User: The target is a YdhG-like domain-containing protein from Pseudomonadota: MTTTDPRVDAYIANAAPFARPLLERLRRDVHAACSHIDESIRWGRPVFMHQGRLIAGMAAFKQHASFGYWRASEVTGAARNDGMGQFGRLRTLDDLPPAKDIAEQVRRAVTLVDSDAPRPARPRTPRPALEMPEVMRSALAAHPAAKATFDGFPPSQRRDYVEWIVEAKREDTRDRRLAQALEWLAEGKPRHWKHMPR

The starting nanobody, numbered sequentially, is: QVQLVESGGGLVQAGGSLRLSCAASGRTLSDSNMGWFRQAPGKERDIVAAIIPFLGSIYYADSVKGRFTISRDNAKNTVYLQMNSLKPEDTAVYYCNAAVQLRGQGELIESWGQGTQVTVSS

This is the structural model for those sequences.
């Protein structure tokens, strides 16, 4: 799904006539490569963002246009060092690489942004749930506040508690862990709350 | 974590010149986007000029083109704004800005200086 910004429309409309088709082509090619690209104006220039993070930008000048990736060397492997943007001075459509090359670079820029994001906790495919011990099921049933907290957690946080109880090799250890789990659950706390940022 | 300190503001007659400096500490800014913004009383903070390395670009607002020059001295970790042919309309607090996107942070981080007053009398 394409998301556009009227300020980018205005920027392109106000650019020198030679630059308008260049900026329009670059804009189309960026959106064609990834459906979750947002637009903004930053530092007086159109920029393209993915999940709040900068991936690329473009500009028009009196005699040329430019396009560049925020992390150019990582995207292409061969960053330009002359300060003219990723593709040099753009004057005509022939100066642009093929659309397929732009699409590959944009997808790589998005992948770099995604790899820097906080790591997803779990795969998209649900894991089979660990079987809850009967003593834990009975204890939760007897403690409605703790059960409500437990049932409200994402599957991964529920699994953390079950795993902790199941890992106990001795019944006295299991019973102590279960008592502690009920107390933390009554306070709304996941199993690893002491290691979580606030 | 970047600290920016502006200097060079003051009172000047119309037609005069000033040079603003923005000294950065805590981090080298040679690959960062750096800019000058200004805010007149009762108005929004507006961009004046910016250095945008990843685009090979320097930006100037239309109102200052040909009169102001932004530059950077990487050895001193300092950005300058040379302001010539000053007009009363240039009267504002001028702010230095740096924009950095750190690996693993998730969002663009901006740092701002405290501002330096420029007053242009006619």
């Amino acid at each position: 799904m394409t998301t556009t910004d009227p300020r980018v429309d205005a920027y392109i409309a106000n650019a020198a006539p030679f630059a308008r088709p260049l900026l329009e082509r670059l804009r189309r090619d960026v959106h064609a490569a990834c459906s979750h690209i947002d637009e903004s104006i930053r530092w007086g220039r159109p920029v393209f963002m993915h999940q709040g993070r900068l991936i690329a930008g473009m500009a028009a000048f009196k005699q040329h246009a430019s396009f560049g990736y925020w992390r150019a060397s990582e995207v292409t492997g061969a960053a330009r060092n002359d300060g003219m943007g990723q593709f040099g001075r753009l004057r005509t459509l022939d100066d642009l690489p093929p659309a397929k090359d732009i699409a590959e670079q944009v997808r790589r820029a998005v992948t770099l942004v995604d790899s820097d994001a906080p790591r997803p906790a779990r795969p998209r495919t649900p894991r089979p749930a660990l079987e809850m011990p009967e003593v834990m099921r009975s204890a939760l049933a007897a403690h409605p506040a703790a059960k409500a907290t437990f049932d409200g957690f994402p599957p991964s946080q529920r699994r953390d508690y079950v795993e902790w109880i199941v890992e106990a090799k001795r019944e006295d250890t299991r019973d102590r862990r279960l008592a502690q789990a009920l107390e933390w659950l009554a306070e709304g706390k996941p199993r690893h709350w002491k290691h979580m940022p606030r | 974590q970047v600290q920016l300190v502006e200097s060079g503001g003051g009172l000047v007659q119309a037609g005069g010149s000033l040079r603003l400096s923005c000294a950065a500490s805590g981090r080298t800014l040679s690959d960062s986007n750096m800019g000058w913004f200004r805010q007149a009383p009762g108005k929004e903070r507006d961009i004046v000029a910016a250095i945008i390395p990843f685009l090979g670009s320097i930006y100037y607002a239309d109102s200052v083109k040909g009169r102001f020059t932004i530059s950077r001295d990487n050895a001193k970790n300092t950005v300058y704004l040379q302001m010539n042919s000053l007009k009363p309309e240039d009267t504002a607090v001028y702010y230095c800005n740096a924009a950095v996107q750190l690996r693993g942070q998730g969002e663009l981080i901006e740092s701002w200086g405290q501002g330096t007053q420029v007053t242009v009398s006619s």

Reply: All structures and binding effects here are model predictions, not experimental findings.

User: For predicted binding, is Leu102→Pro with Glu107→Arg an upgrade or a downgrade?

Reply: An upgrade, and the new baseline. In CDR3, Pro102 gives up leucine's faint contact with target Arg53, while Arg107 settles against target Gly52. Binder Arg103 gains a salt bridge to target Glu74. Proline may stiffen the loop, but neither mutation can be credited alone.

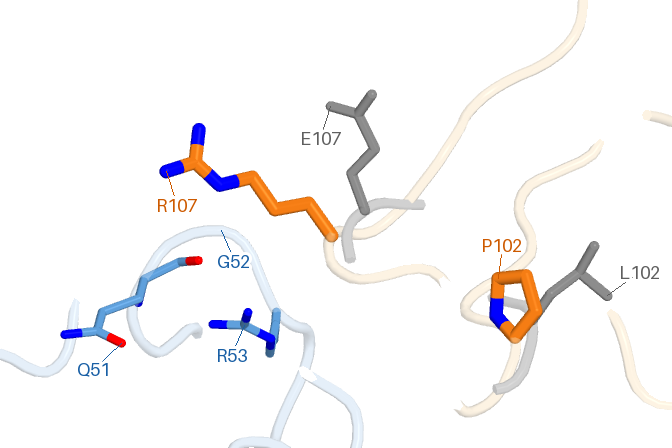
Leu102→Pro and Glu107→Arg near target Gly52 and Arg53, with old side chains gray, new ones orange and target residues blue. In every panel, a dashed line is a polar contact in that particular model; the text follows the consensus of the predictions, so the two can differ.

User: Does Ile52→Thr with Leu108→Glu gain or lose predicted affinity?

Reply: It loses a great deal. In the baseline, CDR2's Ile52 lies against target Trp43 and Arg45, and CDR3's Leu108 against target Met49. Making both polar may weaken those greasy contacts, but the variant's placement is too uncertain to describe.

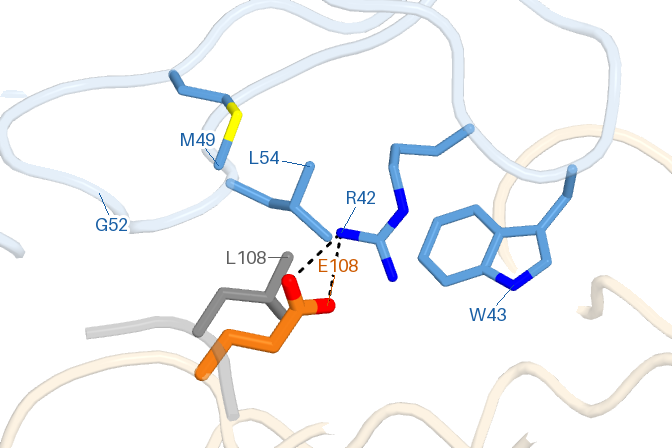
Leu108→Glu with target Trp43, Met49 and Gly52.

User: Rate Asn33→Pro: is it predicted to help, hurt or be neutral?

Reply: It helps and is carried forward. In CDR1, Asn33 touches only target Trp43, whereas proline reaches Trp70 too. Its nonpolar ring probably suits these aromatic surfaces better than an amide does.

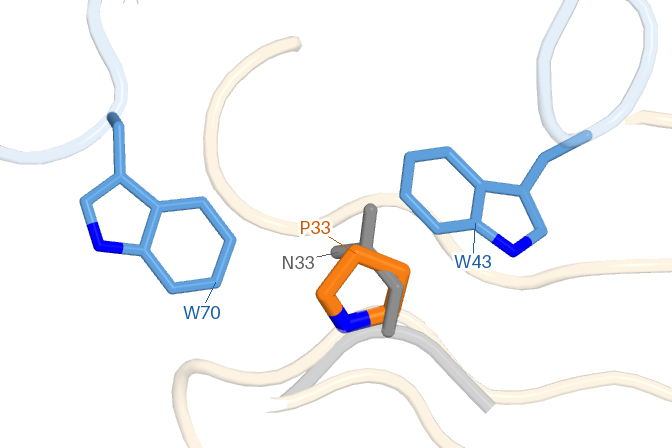
Asn33→Pro beside target Trp43 and Trp70.

User: True or false: Ala99→Leu with Gly106→Ser changes predicted binding very little.

Reply: False; it deteriorates sharply. In CDR3, Leu99 touches target Trp43 just as alanine does, and Ser106 adds a backbone hydrogen bond to target Arg53. However, binder Arg107 and Leu108 lose contacts with target Gly52 and Leu54, respectively, suggesting a disturbed loop.

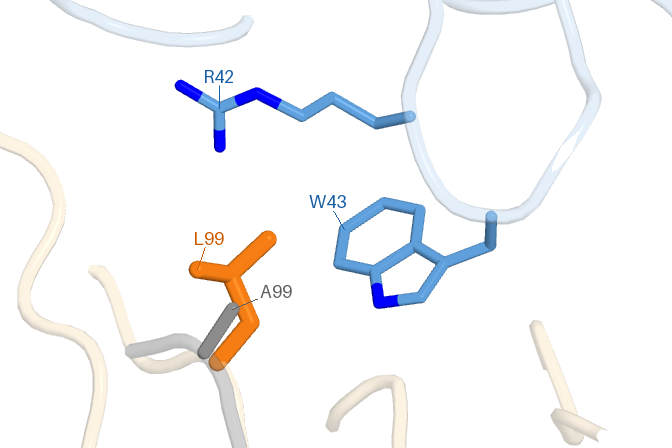
Ala99→Leu near target Arg42 and Trp43.

User: If the binder carries Gly106→Met, does predicted binding get stronger?

Reply: No, it stays about the same, so the baseline stands. Glycine only grazes target Arg53. Methionine hydrogen-bonds to it through the backbone, but its long side chain finds no steady partner.

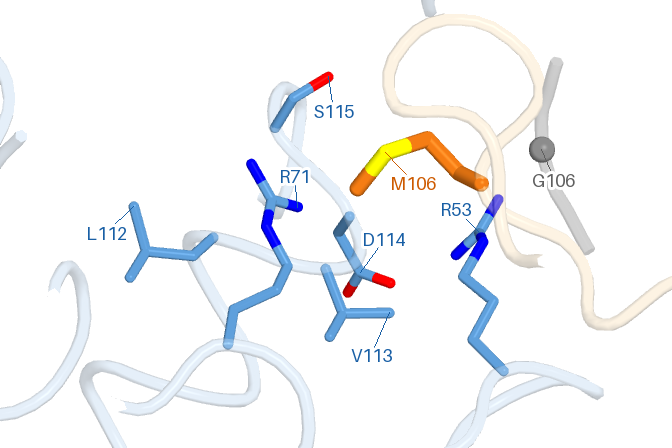
Gly106→Met near target Arg53 and Arg71, with the old binder overlaid on the new pose.

User: What consequence does Ile52→Thr with Ala99→Leu have for predicted binding?

Reply: It becomes much weaker. Both positions still touch target Trp43, and Leu99 also reaches target Arg42, while binder Arg107 leaves target Gly52. Threonine offers less nonpolar surface and leucine needs more room, so either could be responsible.

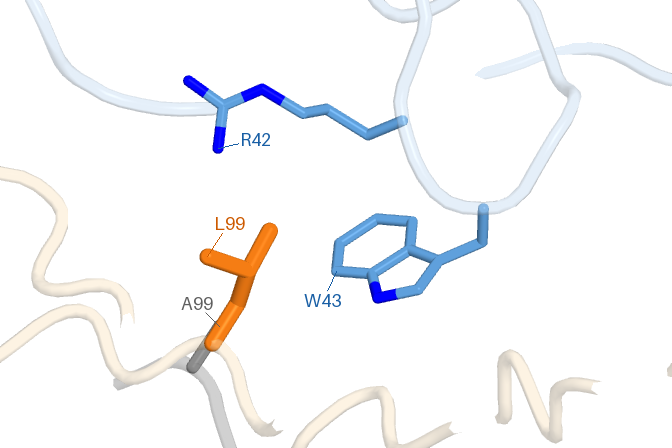
Ala99→Leu beside target Arg42 and Trp43.

User: Is Ala99→Leu alone a predicted upgrade or downgrade?

Reply: A large downgrade, so this mutation could account for both earlier losses involving it. Either residue contacts target Trp43, and the contacts do not explain the drop. Perhaps the extra bulk fits poorly in this pose.

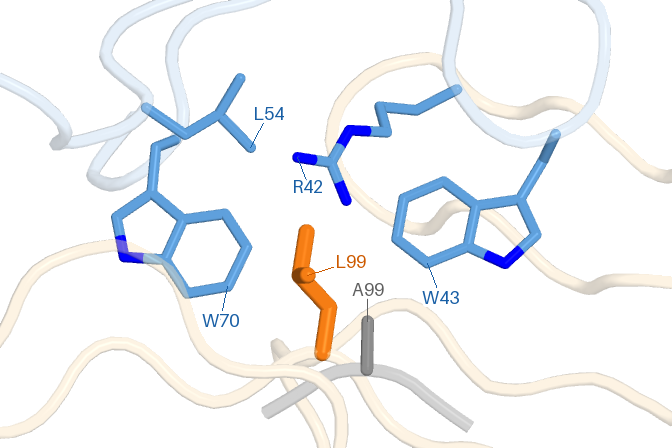
Ala99→Leu among target Trp43, Leu54 and Trp70.

User: Does Gly106→Ser alone gain or lose predicted affinity?

Reply: Neither; it is essentially conserved, and glycine stays. Like methionine, serine turns a glancing contact with target Arg53 into a backbone hydrogen bond without evident benefit. This points to Leu99 as the problem in their earlier pairing.

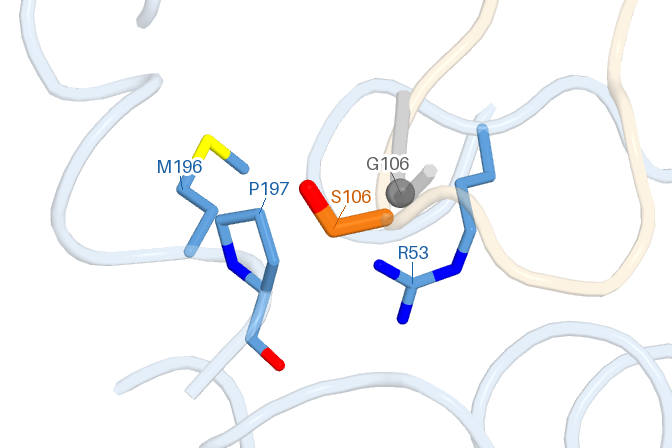
Gly106→Ser near target Arg53, with the old binder overlaid on the new pose.

User: How do the predictions rate Phe54→Asn with Leu108→Ile?

Reply: The pair hurts badly. CDR2's Phe54 nestles among target Trp43, Leu54, Tyr69 and Trp70. Asparagine keeps only Trp70, hydrogen-bonding to its backbone. Ile108 retains target Leu54 but loses Met49, and binder Ile58 and Tyr59 let go of target Arg45. Losing the aromatic ring is a plausible cause, though not isolated here.

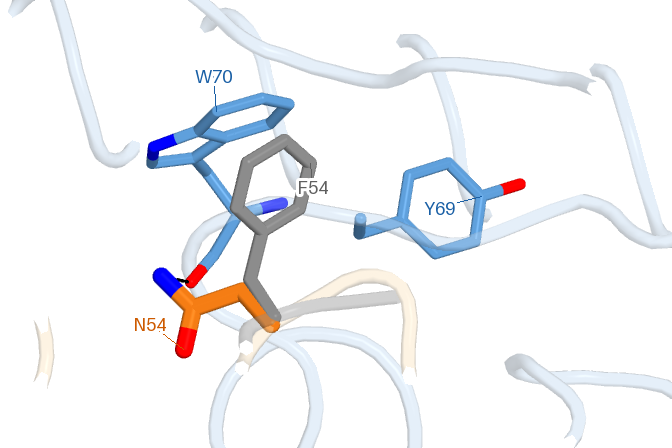
Phe54→Asn beside target Tyr69 and Trp70, with the old binder overlaid on the new pose.

User: True or false: Gly106→Ser with Leu108→Met barely changes predicted binding.

Reply: True, and neither is kept. Ser106 touches target Pro118. Met108 trades target Met49 for Trp43, preserving the contact with target Leu54 and the backbone hydrogen bond to target Gly52. One flexible nonpolar side chain apparently substitutes for another.

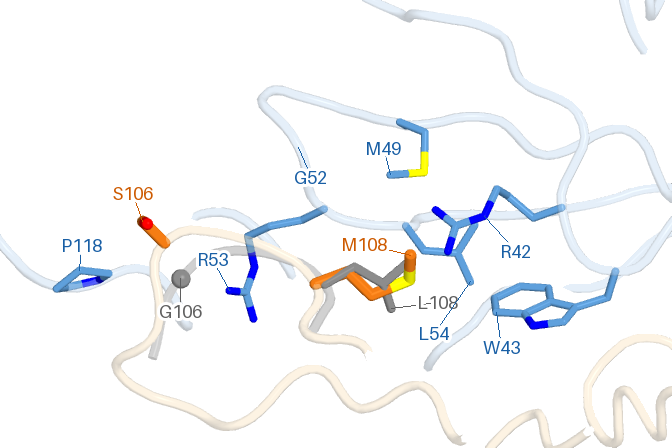
Gly106→Ser and Leu108→Met near target Trp43, Met49, Leu54 and Pro118.

User: Would Phe54→Ser strengthen predicted binding?

Reply: No, it weakens greatly. Serine merely brushes target Gly68, Tyr69, Trp70 and Gly85, where phenylalanine sits snugly. This single mutation suggests that the hydrophobic patch needs a large side chain to cover it.

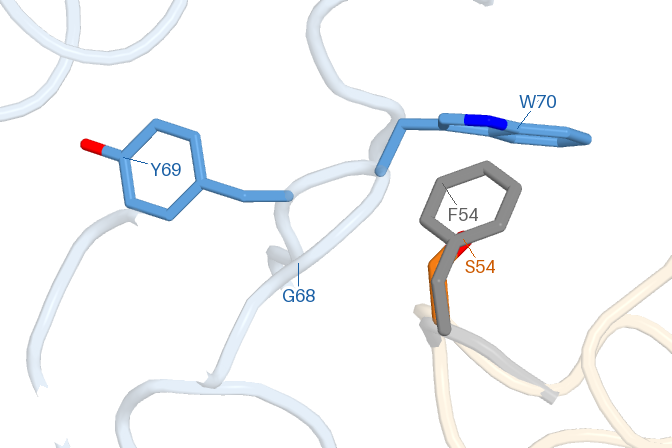
Phe54→Ser near target Gly68, Tyr69 and Trp70, with the old binder overlaid on the new pose.

User: What does Ala99→Leu with Leu108→Glu do to predicted binding?

Reply: It becomes stronger, making this the baseline. The pose shifts, and Leu99 now reaches target Leu54 and Trp70 as well as Trp43. Glu108 abandons leucine's contacts with target Met49, Gly52 and Leu54, instead touching Trp70 and forming a salt bridge with Arg53. Since Leu99 alone is harmful, Glu108 seems to permit an arrangement that accommodates it.

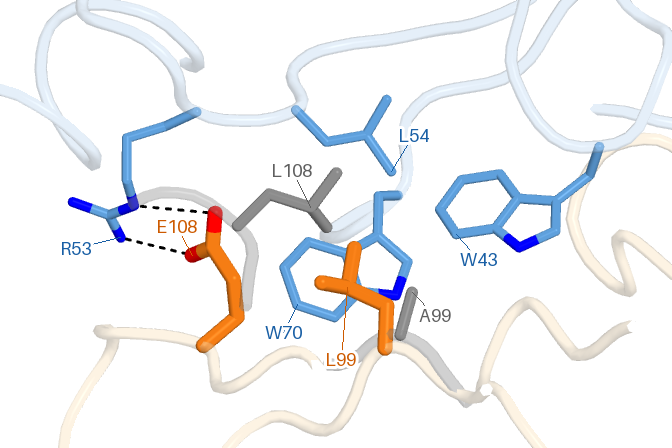
Ala99→Leu and Leu108→Glu among target Trp43, Arg53, Leu54 and Trp70, with the old binder overlaid on the new pose.

User: Is Leu55→Asn with Leu99→Ile a predicted upgrade or downgrade?

Reply: A steep downgrade, with another pose shift. CDR2's Leu55 lies across target Arg45, Gly57, Met58 and Phe67; asparagine retains just Gly57 and the backbone hydrogen bond to target Ser66. Ile99 keeps target Trp43 but loses Leu54 and Trp70. Both shed nonpolar contacts, so either may contribute.

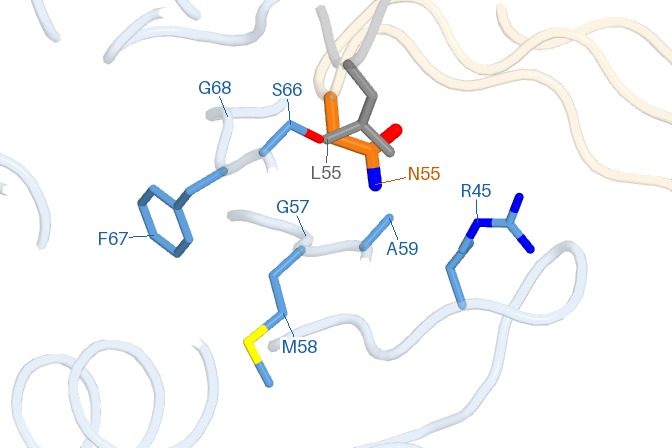
Leu55→Asn near target Arg45, Gly57, Met58 and Phe67.

User: Does Phe54→Val with Gly106→Glu gain or lose predicted affinity?

Reply: It loses heavily, and the pose moves. Valine touches target Gly68 but misses Leu54, Tyr69 and Trp70. Glu106 loses the backbone hydrogen bond that glycine now makes to target Arg53, and forms no salt bridge. Valine is probably too small, although glutamate may share the blame.

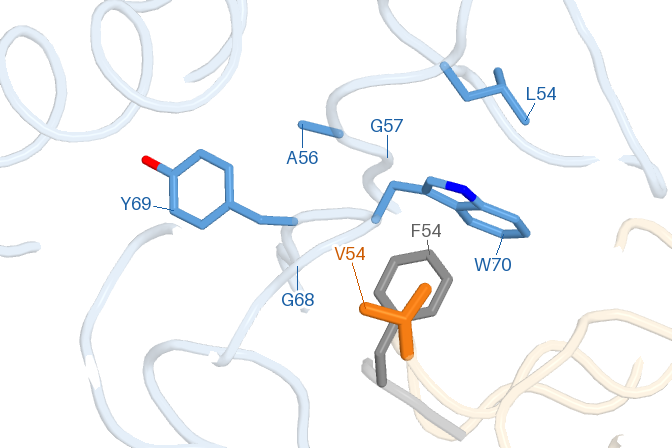
Phe54→Val among target Leu54, Gly68, Tyr69 and Trp70.

User: Is Leu55→Ile with Leu99→Ala predicted to help, hurt or be neutral?

Reply: It is neutral, so the baseline stays. Ile55 preserves most of leucine's contacts, exchanging target Arg45 for Gly68. Ala99 keeps target Trp43 and Trp70 but loses Leu54. As the pose shifts, binder Glu108 loses its salt bridge, while binder Pro33 and Phe54 gain contacts that may compensate.

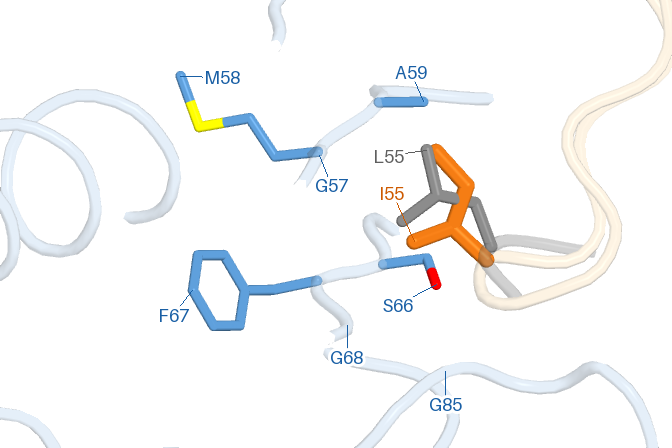
Leu55→Ile near target Gly57, Met58, Phe67 and Gly68.

User: Which design is best overall, and what does this target want?

Reply: The best carries Asn33→Pro, Ala99→Leu, Leu102→Pro, Glu107→Arg and Leu108→Glu. It has a confidently modelled interface and far better predicted binding than the start: QVQLVESGGGLVQAGGSLRLSCAASGRTLSDSPMGWFRQAPGKERDIVAAIIPFLGSIYYADSVKGRFTISRDNAKNTVYLQMNSLKPEDTAVYYCNALVQPRGQGREIESWGQGTQVTVSS

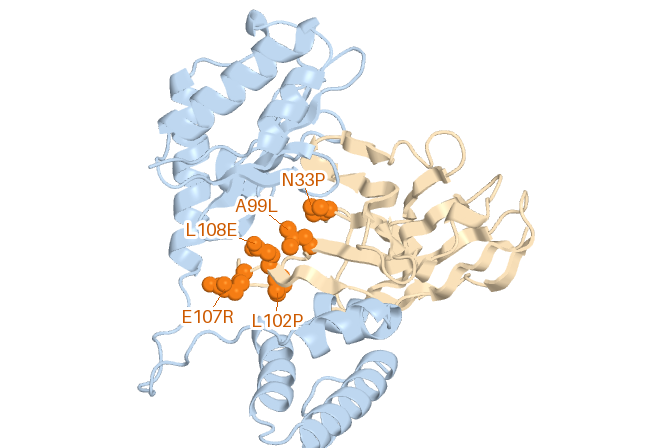
The final complex, with the target pale blue, the binder pale orange and changed side chains as orange spheres.

The predictions favor nonpolar cover for target Trp43 and Trp70. Binder Pro33 and Leu99 touch both, while Ile52, Ala50 and framework Phe37 and Ile47 surround Trp43. In CDR2, they favor a large aromatic at 54 and leucine, or possibly isoleucine, at 55.

Polar contacts complete the modelled interface: binder Ser57 and Ile58 hydrogen-bond to target Arg45, and binder Glu108 and Glu110 pair with target Arg53 and Arg42. Pro102 and Arg107 are favored as a pair, while position 106 accepts glycine, serine or methionine where tested alone.

The predictions argue against shrinking binder Phe54 and, less certainly, against polar residues at 52 or 55. Above all, avoid judging position 99 in isolation: leucine there is favored only alongside Glu108.